# A nanobody against a septum formation-related domain-containing protein

The target is a septum formation-related domain-containing protein from Actinomycetes.

Target sequence, possibly a single domain: MSDGETNESAVVPCSEPHGYEVYHEFELADGEFPGSEAIQEEVLDKCVPEFGTFVGLAYEESSLDLTWYEPTQESWDSGNDRLVQCLVLDPAGDVEGSLEGAAR

Starting nanobody, numbered sequentially along the chain: QVQLAETGGGLVQPGGARTLSCAASESTLPPVSMGWYRQAPGKPRELVAEISFLKLKNYGDSLKGRFTISRDNAANTVNLQMNNLAPEDTALYYCNALQPEDGRLRDYWGQGTQVTVSS

Predicted complex (target, then binder):
Amino acid sequence: MSDGETNESAVVPCSEPHGYEVYHEFELADGEFPGSEAIQEEVLDKCVPEFGTFVGLAYEESSLDLTWYEPTQESWDSGNDRLVQCLVLDPAGDVEGSLEGAAR
Amino acid sequence: QVQLAETGGGLVQPGGARTLSCAASESTLPPVSMGWYRQAPGKPRELVAEISFLKLKNYGDSLKGRFTISRDNAANTVNLQMNNLAPEDTALYYCNALQPEDGRLRDYWGQGTQVTVSS
């Protein structure tokens, strides 16, 4: 059962069509699971500025969008998961190649 | 799997207002965006409004100024405020959510809620 539960969705090569791309990662502080509001604040603080650096256009001006992967209560407790992955995507559909420097 | 629950449809008089609400549940990740599409009988489904998690908004071409979308990220809820309604706004309104899954983006749809503007 656990062998079939991998995080392979985050490792699709950019040379193939993909729906999103990891452009930044950071870890949440150890301790109690912070909850969605606190994680959202970290995302605003850490993912949004890095979007502008990666894409070449500020998030608010871009036609691209972002989301993120975050720990669940279960992965936090049982897997010691602290990782937040910032994801960039094109809402129009899958892309080939990296969105780095796309400036759109 | 994400499930979308729509409320707020019904009969409204011309010139009136109505708020549609949609809540997303059963999601392990926040939807990238949520929004509303509509379909009148015999017409293609068209975008009404969509809003990203960080609250950037996009509206259908002819709907700006009358409709306003908003999103409560903590509740995974999106609301559509519709003002100055006209008979041409009569349609089945569908909630939509764009969700990251398995390296791809997937669209999820609600069952639709009918808005009927009486003539």

All structures and effects on binding described here come from computation, not measurement.

## CDR2 and the surface around target Y59

The first design carries L56M, replacing a CDR2 leucine that rests against target Y59. The mutation is predicted to be harmless but no help, so the starting design stays. M56 makes no steady target contact, which suggests that the leucine's contact contributes little.

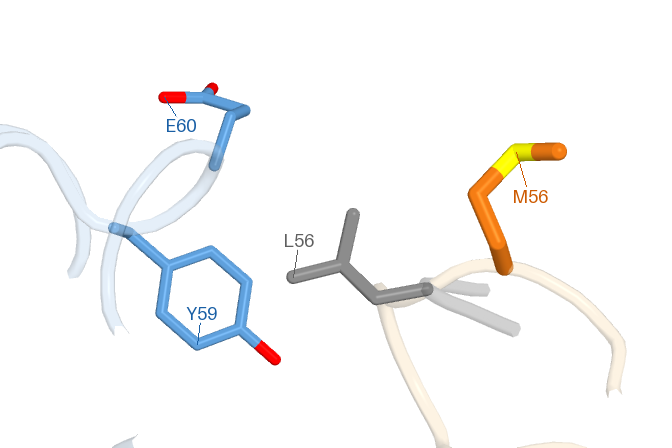
L56M beside target Y59 and E60, with the old side chain gray, the new one orange and target residues blue. These views use one predicted model apiece and draw its polar contacts as dashes; the text counts only contacts that most of the models share.

The next design combines S52T, L54F and L98M. Binder S52 hydrogen-bonds to target Y59, L54 lies against target L44, Y59 and L66, and L98 in CDR3 grazes target P91. Computed binding holds about level, and none is kept. T52 now meets target D65, F54 also reaches target V43 and W68, and M98 settles against target P91. The added packing may offset the lost hydrogen bond, or neither may matter much.

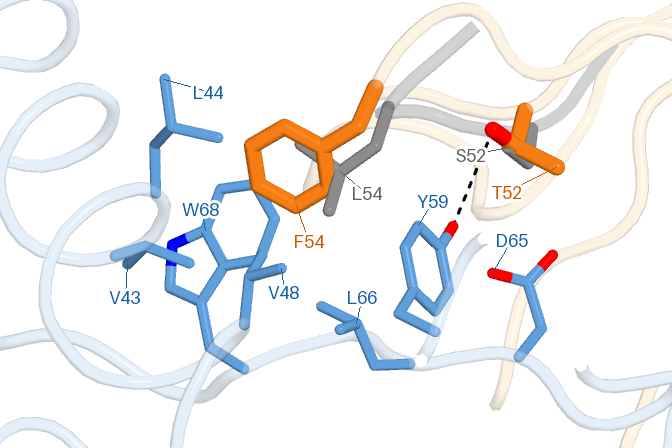
L54F and S52T with target V43, L44, Y59, D65, L66 and W68.

## CDR1, CDR3 and the target's strands

V32E, P100A and L105N come together. In CDR1, V32 touches target D65, T67 and L89; in CDR3, P100 touches target Y20 and T67, and L105 touches target G19 and L89. The combination is predicted to impair binding and is dropped. The nanobody can no longer be placed reliably. Burying a glutamate beside target L89 could be costly, but its effect cannot be separated from the others.

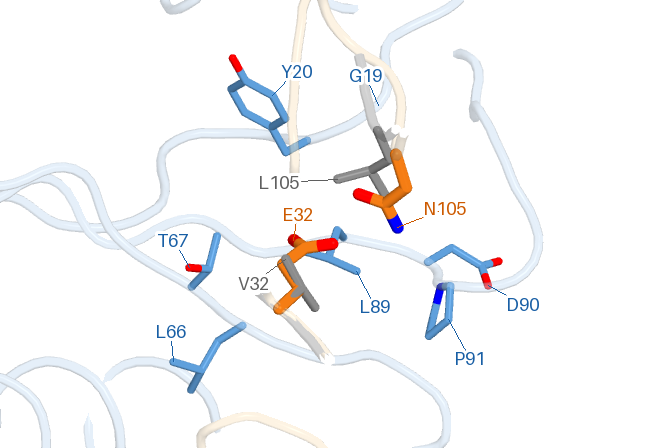
V32E and L105N laid onto the earlier design's pose, near target G19, Y20, T67 and L89.

P31F replaces a CDR1 proline that has no lasting contact with the target. It is expected to help, and this becomes the best design so far. F31 only brushes target T67, but binder T28 now meets target T72, and binder K55 reaches target Y59 and the backbone of S62. The benefit may be indirect, with the loop settling differently once the proline is gone.

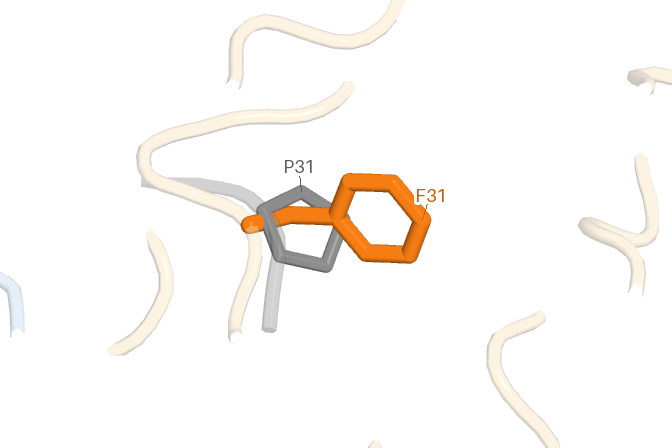
P31F, with no target residue close enough to be drawn.

P100N puts a polar amide in place of the CDR3 proline lying against target Y20, T67 and L87. Computed binding goes down sharply, so the proline stays. No dependable binding pose emerges. This largely hydrophobic patch probably offers asparagine too little in return for the water it must shed.

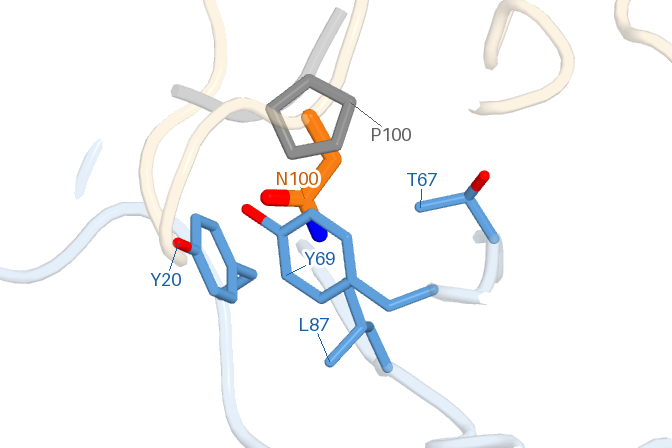
P100N laid onto the earlier design's pose, with target Y20, T67, Y69 and L87.

Another design makes K55I in CDR2 with G103M and R104Y in CDR3. Binder K55 hydrogen-bonds to the target backbone at Y59, S62 and L64, the backbone of G103 bonds to target G19 and Y20, and R104 forms a salt bridge with target D94. This design is inferior by the score and is set aside. Its placement is uncertain. Losing the polar contacts of two basic side chains is a plausible cause, though no single mutation can be blamed.

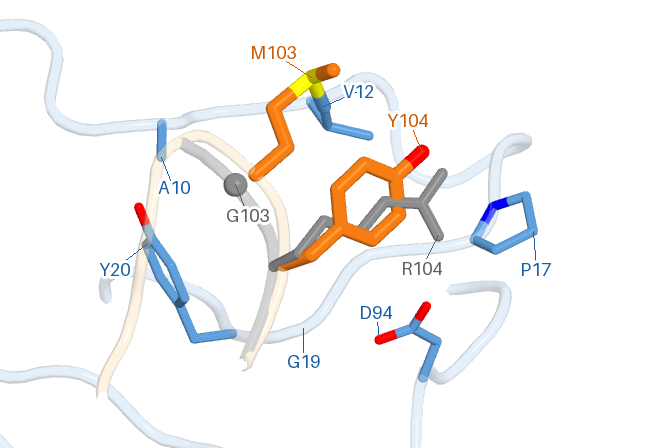
G103M and R104Y with target V12, P17, G19, Y20 and D94.

L29I changes the branching of a CDR1 side chain that leans on target Y69. It is predicted to make little difference and is not carried forward. I29 still touches Y69, while binder S52 gains a hydrogen bond to target Y59 and binder T28 leaves target T72. Either aliphatic shape seems to serve.

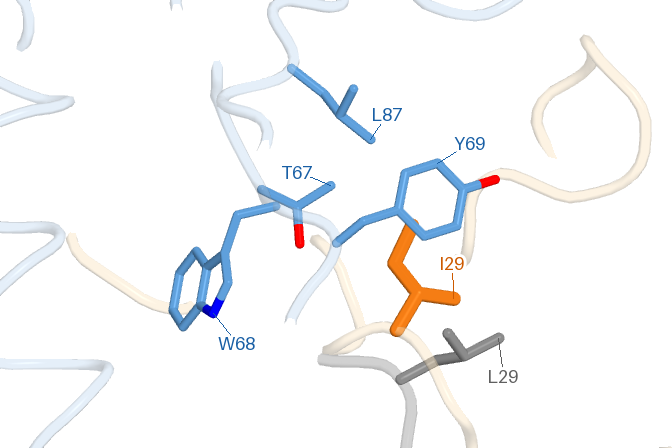
L29I with target T67, W68, Y69 and L87.

L56K and P100I are paired next. In the best design so far, binder L56 has no steady partner, and P100 sits against target Y20, T67 and L87. The pair is predicted to improve binding, and both are kept. The pose shifts: K56 lies along target Y59 and E60, hydrogen-bonds to the target backbone at S62 and L64, and forms a salt bridge with target D65, while I100 meets target Y20 and L89. CDR1 loses contacts, CDR2 gains others, and binder E50 comes near the like-charged target D65. Lysine plausibly suits the acidic patch and isoleucine the hydrophobic one, but their shares of the gain are unknown.

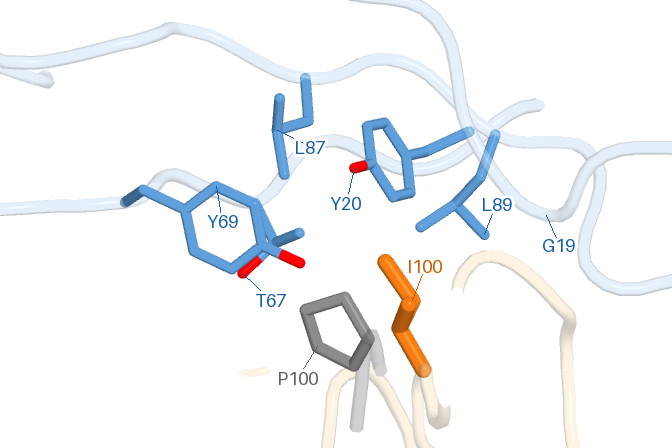
P100I with target Y20, T67, Y69, L87 and L89.

## CDR3 and the loops around target Y20 and D94

R104L replaces the arginine that pairs with target D94 and hydrogen-bonds to the backbone of target P17. Computed binding barely moves, and the arginine stays. L104 rests against target H18 and D94, so the salt bridge appears replaceable, perhaps because packing compensates.

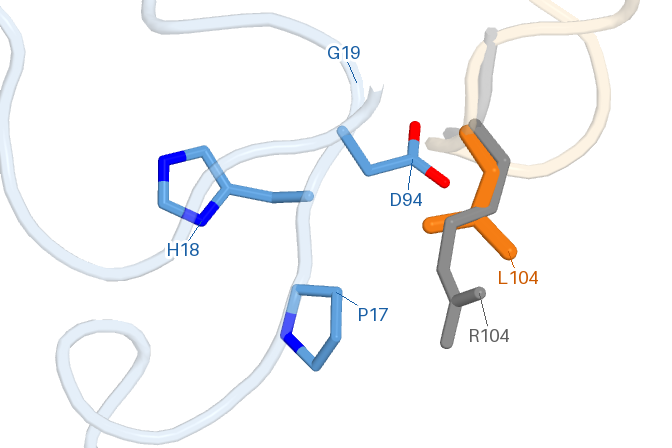
R104L with target P17, H18, G19 and D94.

L98I alters the CDR3 leucine that touches target P91. The swap is predicted to be harmless, with no gain, and is not kept. I98 touches the same proline, as might be expected of so similar a side chain.

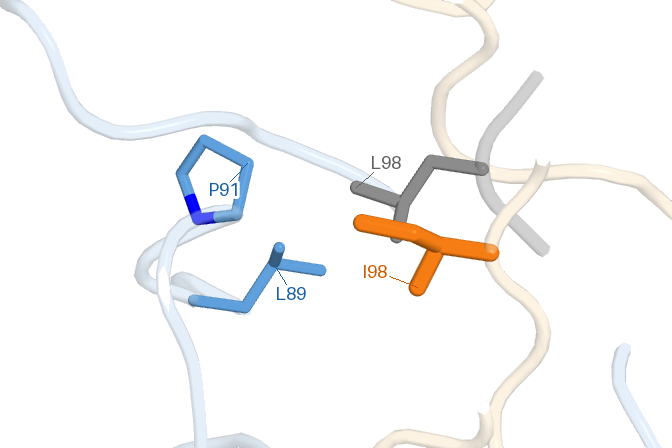
L98I with target L89 and P91.

P30I, F53V and G103D span all three CDRs. Binder P30 has no stable contact at this point, F53 lies on target W68, and G103 pairs backbone to backbone with target G19. Computed binding goes up, and all three are carried forward. I30 remains free, V53 touches target T67 and W68, and D103 keeps the backbone bond while packing against and hydrogen-bonding to target Y20. That contact could explain the gain, although G103D is not tested alone.

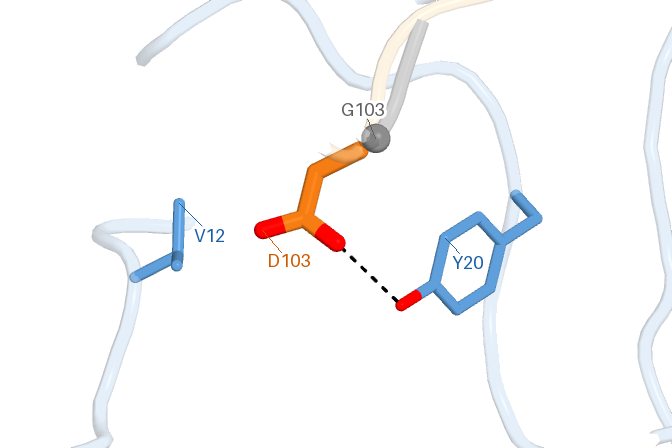
G103D with target V12 and Y20.

The next design carries K55G, D102G and L105N. Binder K55 and D102 currently have no steady contacts, whereas L105 touches target G19, L89 and G93 and bonds through its backbone to target D94. The set is predicted to be very harmful and is discarded. In a shifted pose, N105 only skims target S9, A10 and Y20, and G102 skims target Y69. Binder K56 loses its salt bridge, and D103 its bond to target Y20. Two new glycines may loosen the loops just as a hydrophobic anchor is removed.

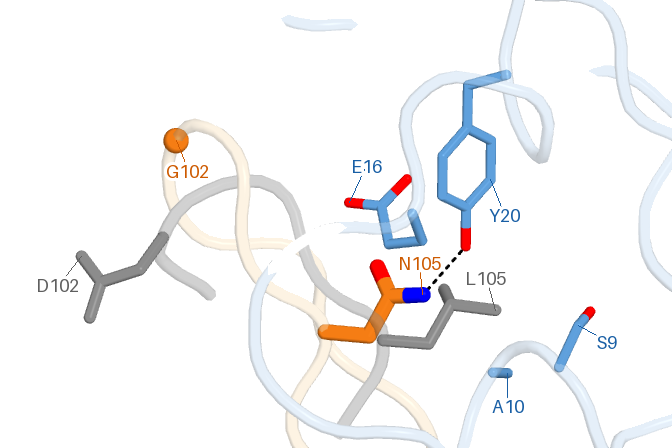
L105N and D102G, with the old binder laid onto the new pose near target S9, A10, E16 and Y20.

E50D, L98I and I100E follow. Binder E50, in CDR2, sits near target D65, L98 touches target P91, and I100 touches target Y20. Together they are expected to hurt a great deal, and none is kept. D50 and I98 make no steady contact, E100 lies against target Y20 and Y69, and binder D103 loses hold of target Y20. Since L98I alone was neutral earlier and P100N was harmful, a charge at position 100 is the leading suspect, though E50D may contribute.

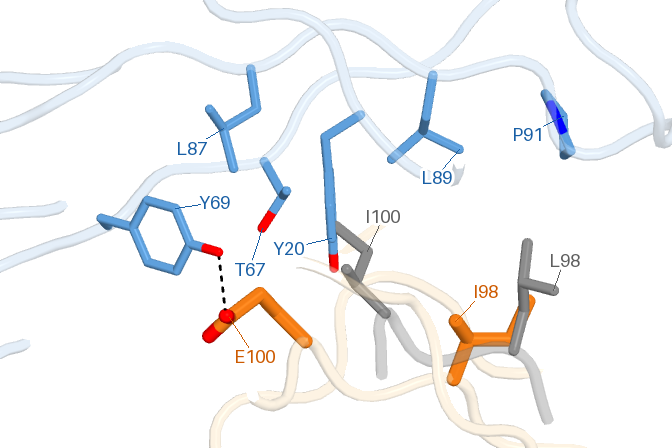
I100E and L98I with target Y20, Y69, L87, L89 and P91.

E50D appears again, now with L98D and L105F. The old residues lie near target D65, against target P91, and across target G19, L89 and G93, respectively. By the score this design is far inferior, and it is dropped. F105 reaches target L89, P91, G93 and D94, but neither aspartate finds a steady partner, and binder K56 loses its salt bridge. An added negative charge facing an acidic target may be responsible, though the shorter acid or the bulkier ring could also matter.

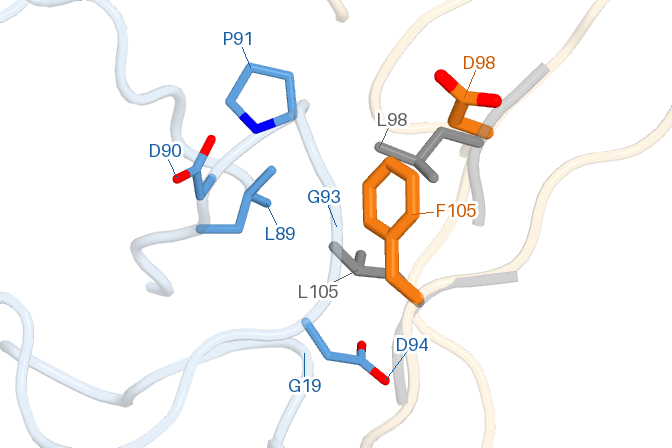
L105F and L98D with target G19, L89, P91, G93 and D94.

## The rim of the interface and the loop around target P91

Q99Y changes a CDR3 glutamine with no persistent target contact. The mutation is predicted to be helpful and joins the best design so far. Y99 has no steady partner either. Binder V32 gains a contact with target D65, while K56 loses its salt bridge and R104 leaves target H18. These contacts do not explain the gain.

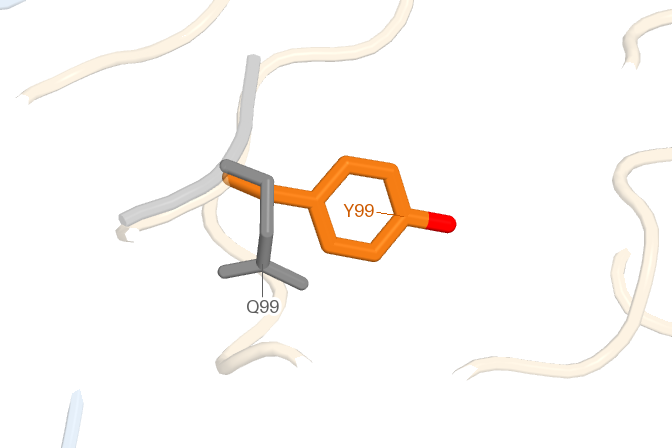
Q99Y, with no target residue near enough to be shown.

T28D in CDR1 is combined with D102G and L105N. Binder T28 and D102 have no regular partners, while L105 covers target G19, L89, P91 and G93 and bonds through its backbone to target D94. Computed binding goes down, and the design is not kept. D28 stays free, G102 grazes target Y20 and Y69, and N105 touches target G19 and hydrogen-bonds to its backbone. Binder D103 parts from target Y20. The new bond may not repay the lost packing, or the acidic target may disfavor D28.

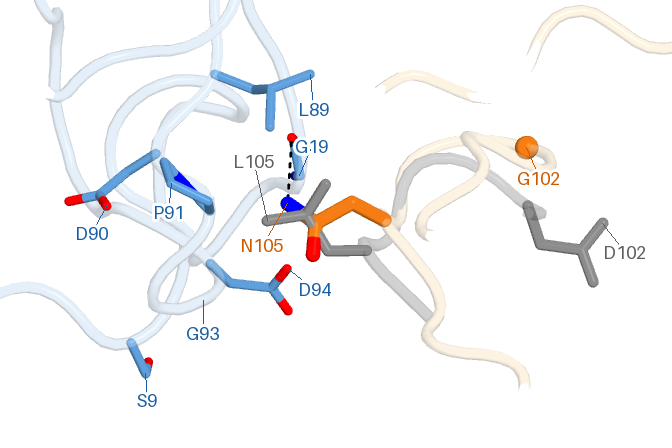
L105N and D102G with target S9, G19, L89, P91 and D94.

D102G and L105N are then tried with D107H, another CDR3 mutation. Neither aspartate has a steady contact, and L105 again covers target G19, L89, P91 and G93. This combination is predicted to improve binding and is kept. N105 hydrogen-bonds to the target backbone at G19 and D90 while touching target L89, and H107 bonds to the backbone of target P91. G102 and D103 behave as in the previous design. The two designs differ only at positions 28 and 107, so the reversal may reflect the histidine's bond, the lower negative charge, or both.

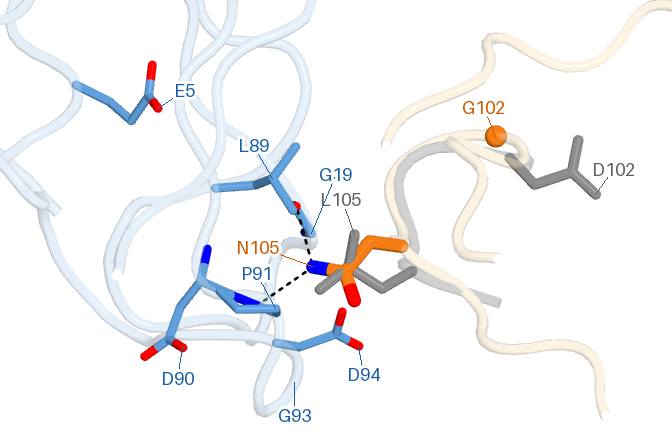
L105N and D102G with target E5, G19, L89, D90 and P91.

## The interface as a whole

This last design is the best overall, far superior to the start by the score, and its interface is predicted with confidence. It carries P30I, P31F, F53V, L56K, Q99Y, P100I, D102G, G103D, L105N and D107H.

Final sequence: QVQLAETGGGLVQPGGARTLSCAASESTLIFVSMGWYRQAPGKPRELVAEISVLKKKNYGDSLKGRFTISRDNAANTVNLQMNNLAPEDTALYYCNALYIEGDRNRHYWGQGTQVTVSS

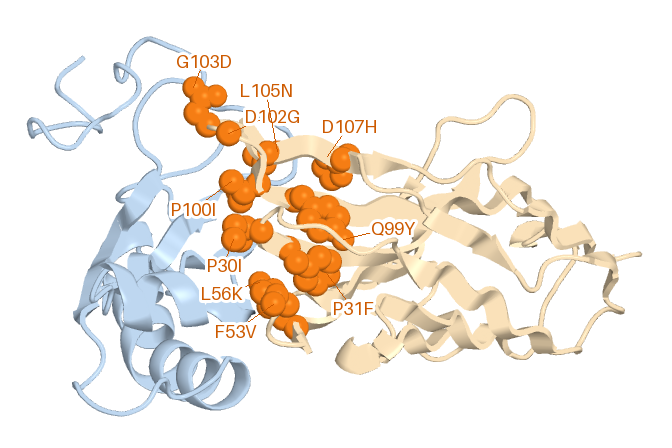
The final complex, with the target pale blue, the binder pale orange and side chains that differ from the start as orange spheres.

The predictions favor nonpolar side chains over the target's strands and neighboring helices. Binder I30, V32 and V53 gather around target T67, L54 sits among target L44, Y59, L66 and W68, and L98 covers target P91. The clearest preference is at binder position 100, where proline or isoleucine suits the patch by target Y20.

Around this center, they favor hydrogen bonds to the target's backbone: binder K56 to target Y59 and S62, D103 through its own backbone to target G19, N105 to target G19 and D90, and H107 to target P91. These residues all arrive alongside other mutations, and N105 appears in an improved design only with H107. Aromatic residues at binder positions 31 and 99 are each predicted to help despite little direct contact, while position 104 accepts arginine or leucine.

The predictions argue against asparagine at position 100. Less certainly, because the evidence comes from combinations, they also disfavor acids at 28, 32, 98 and 100, aspartate at 50, and replacing K55.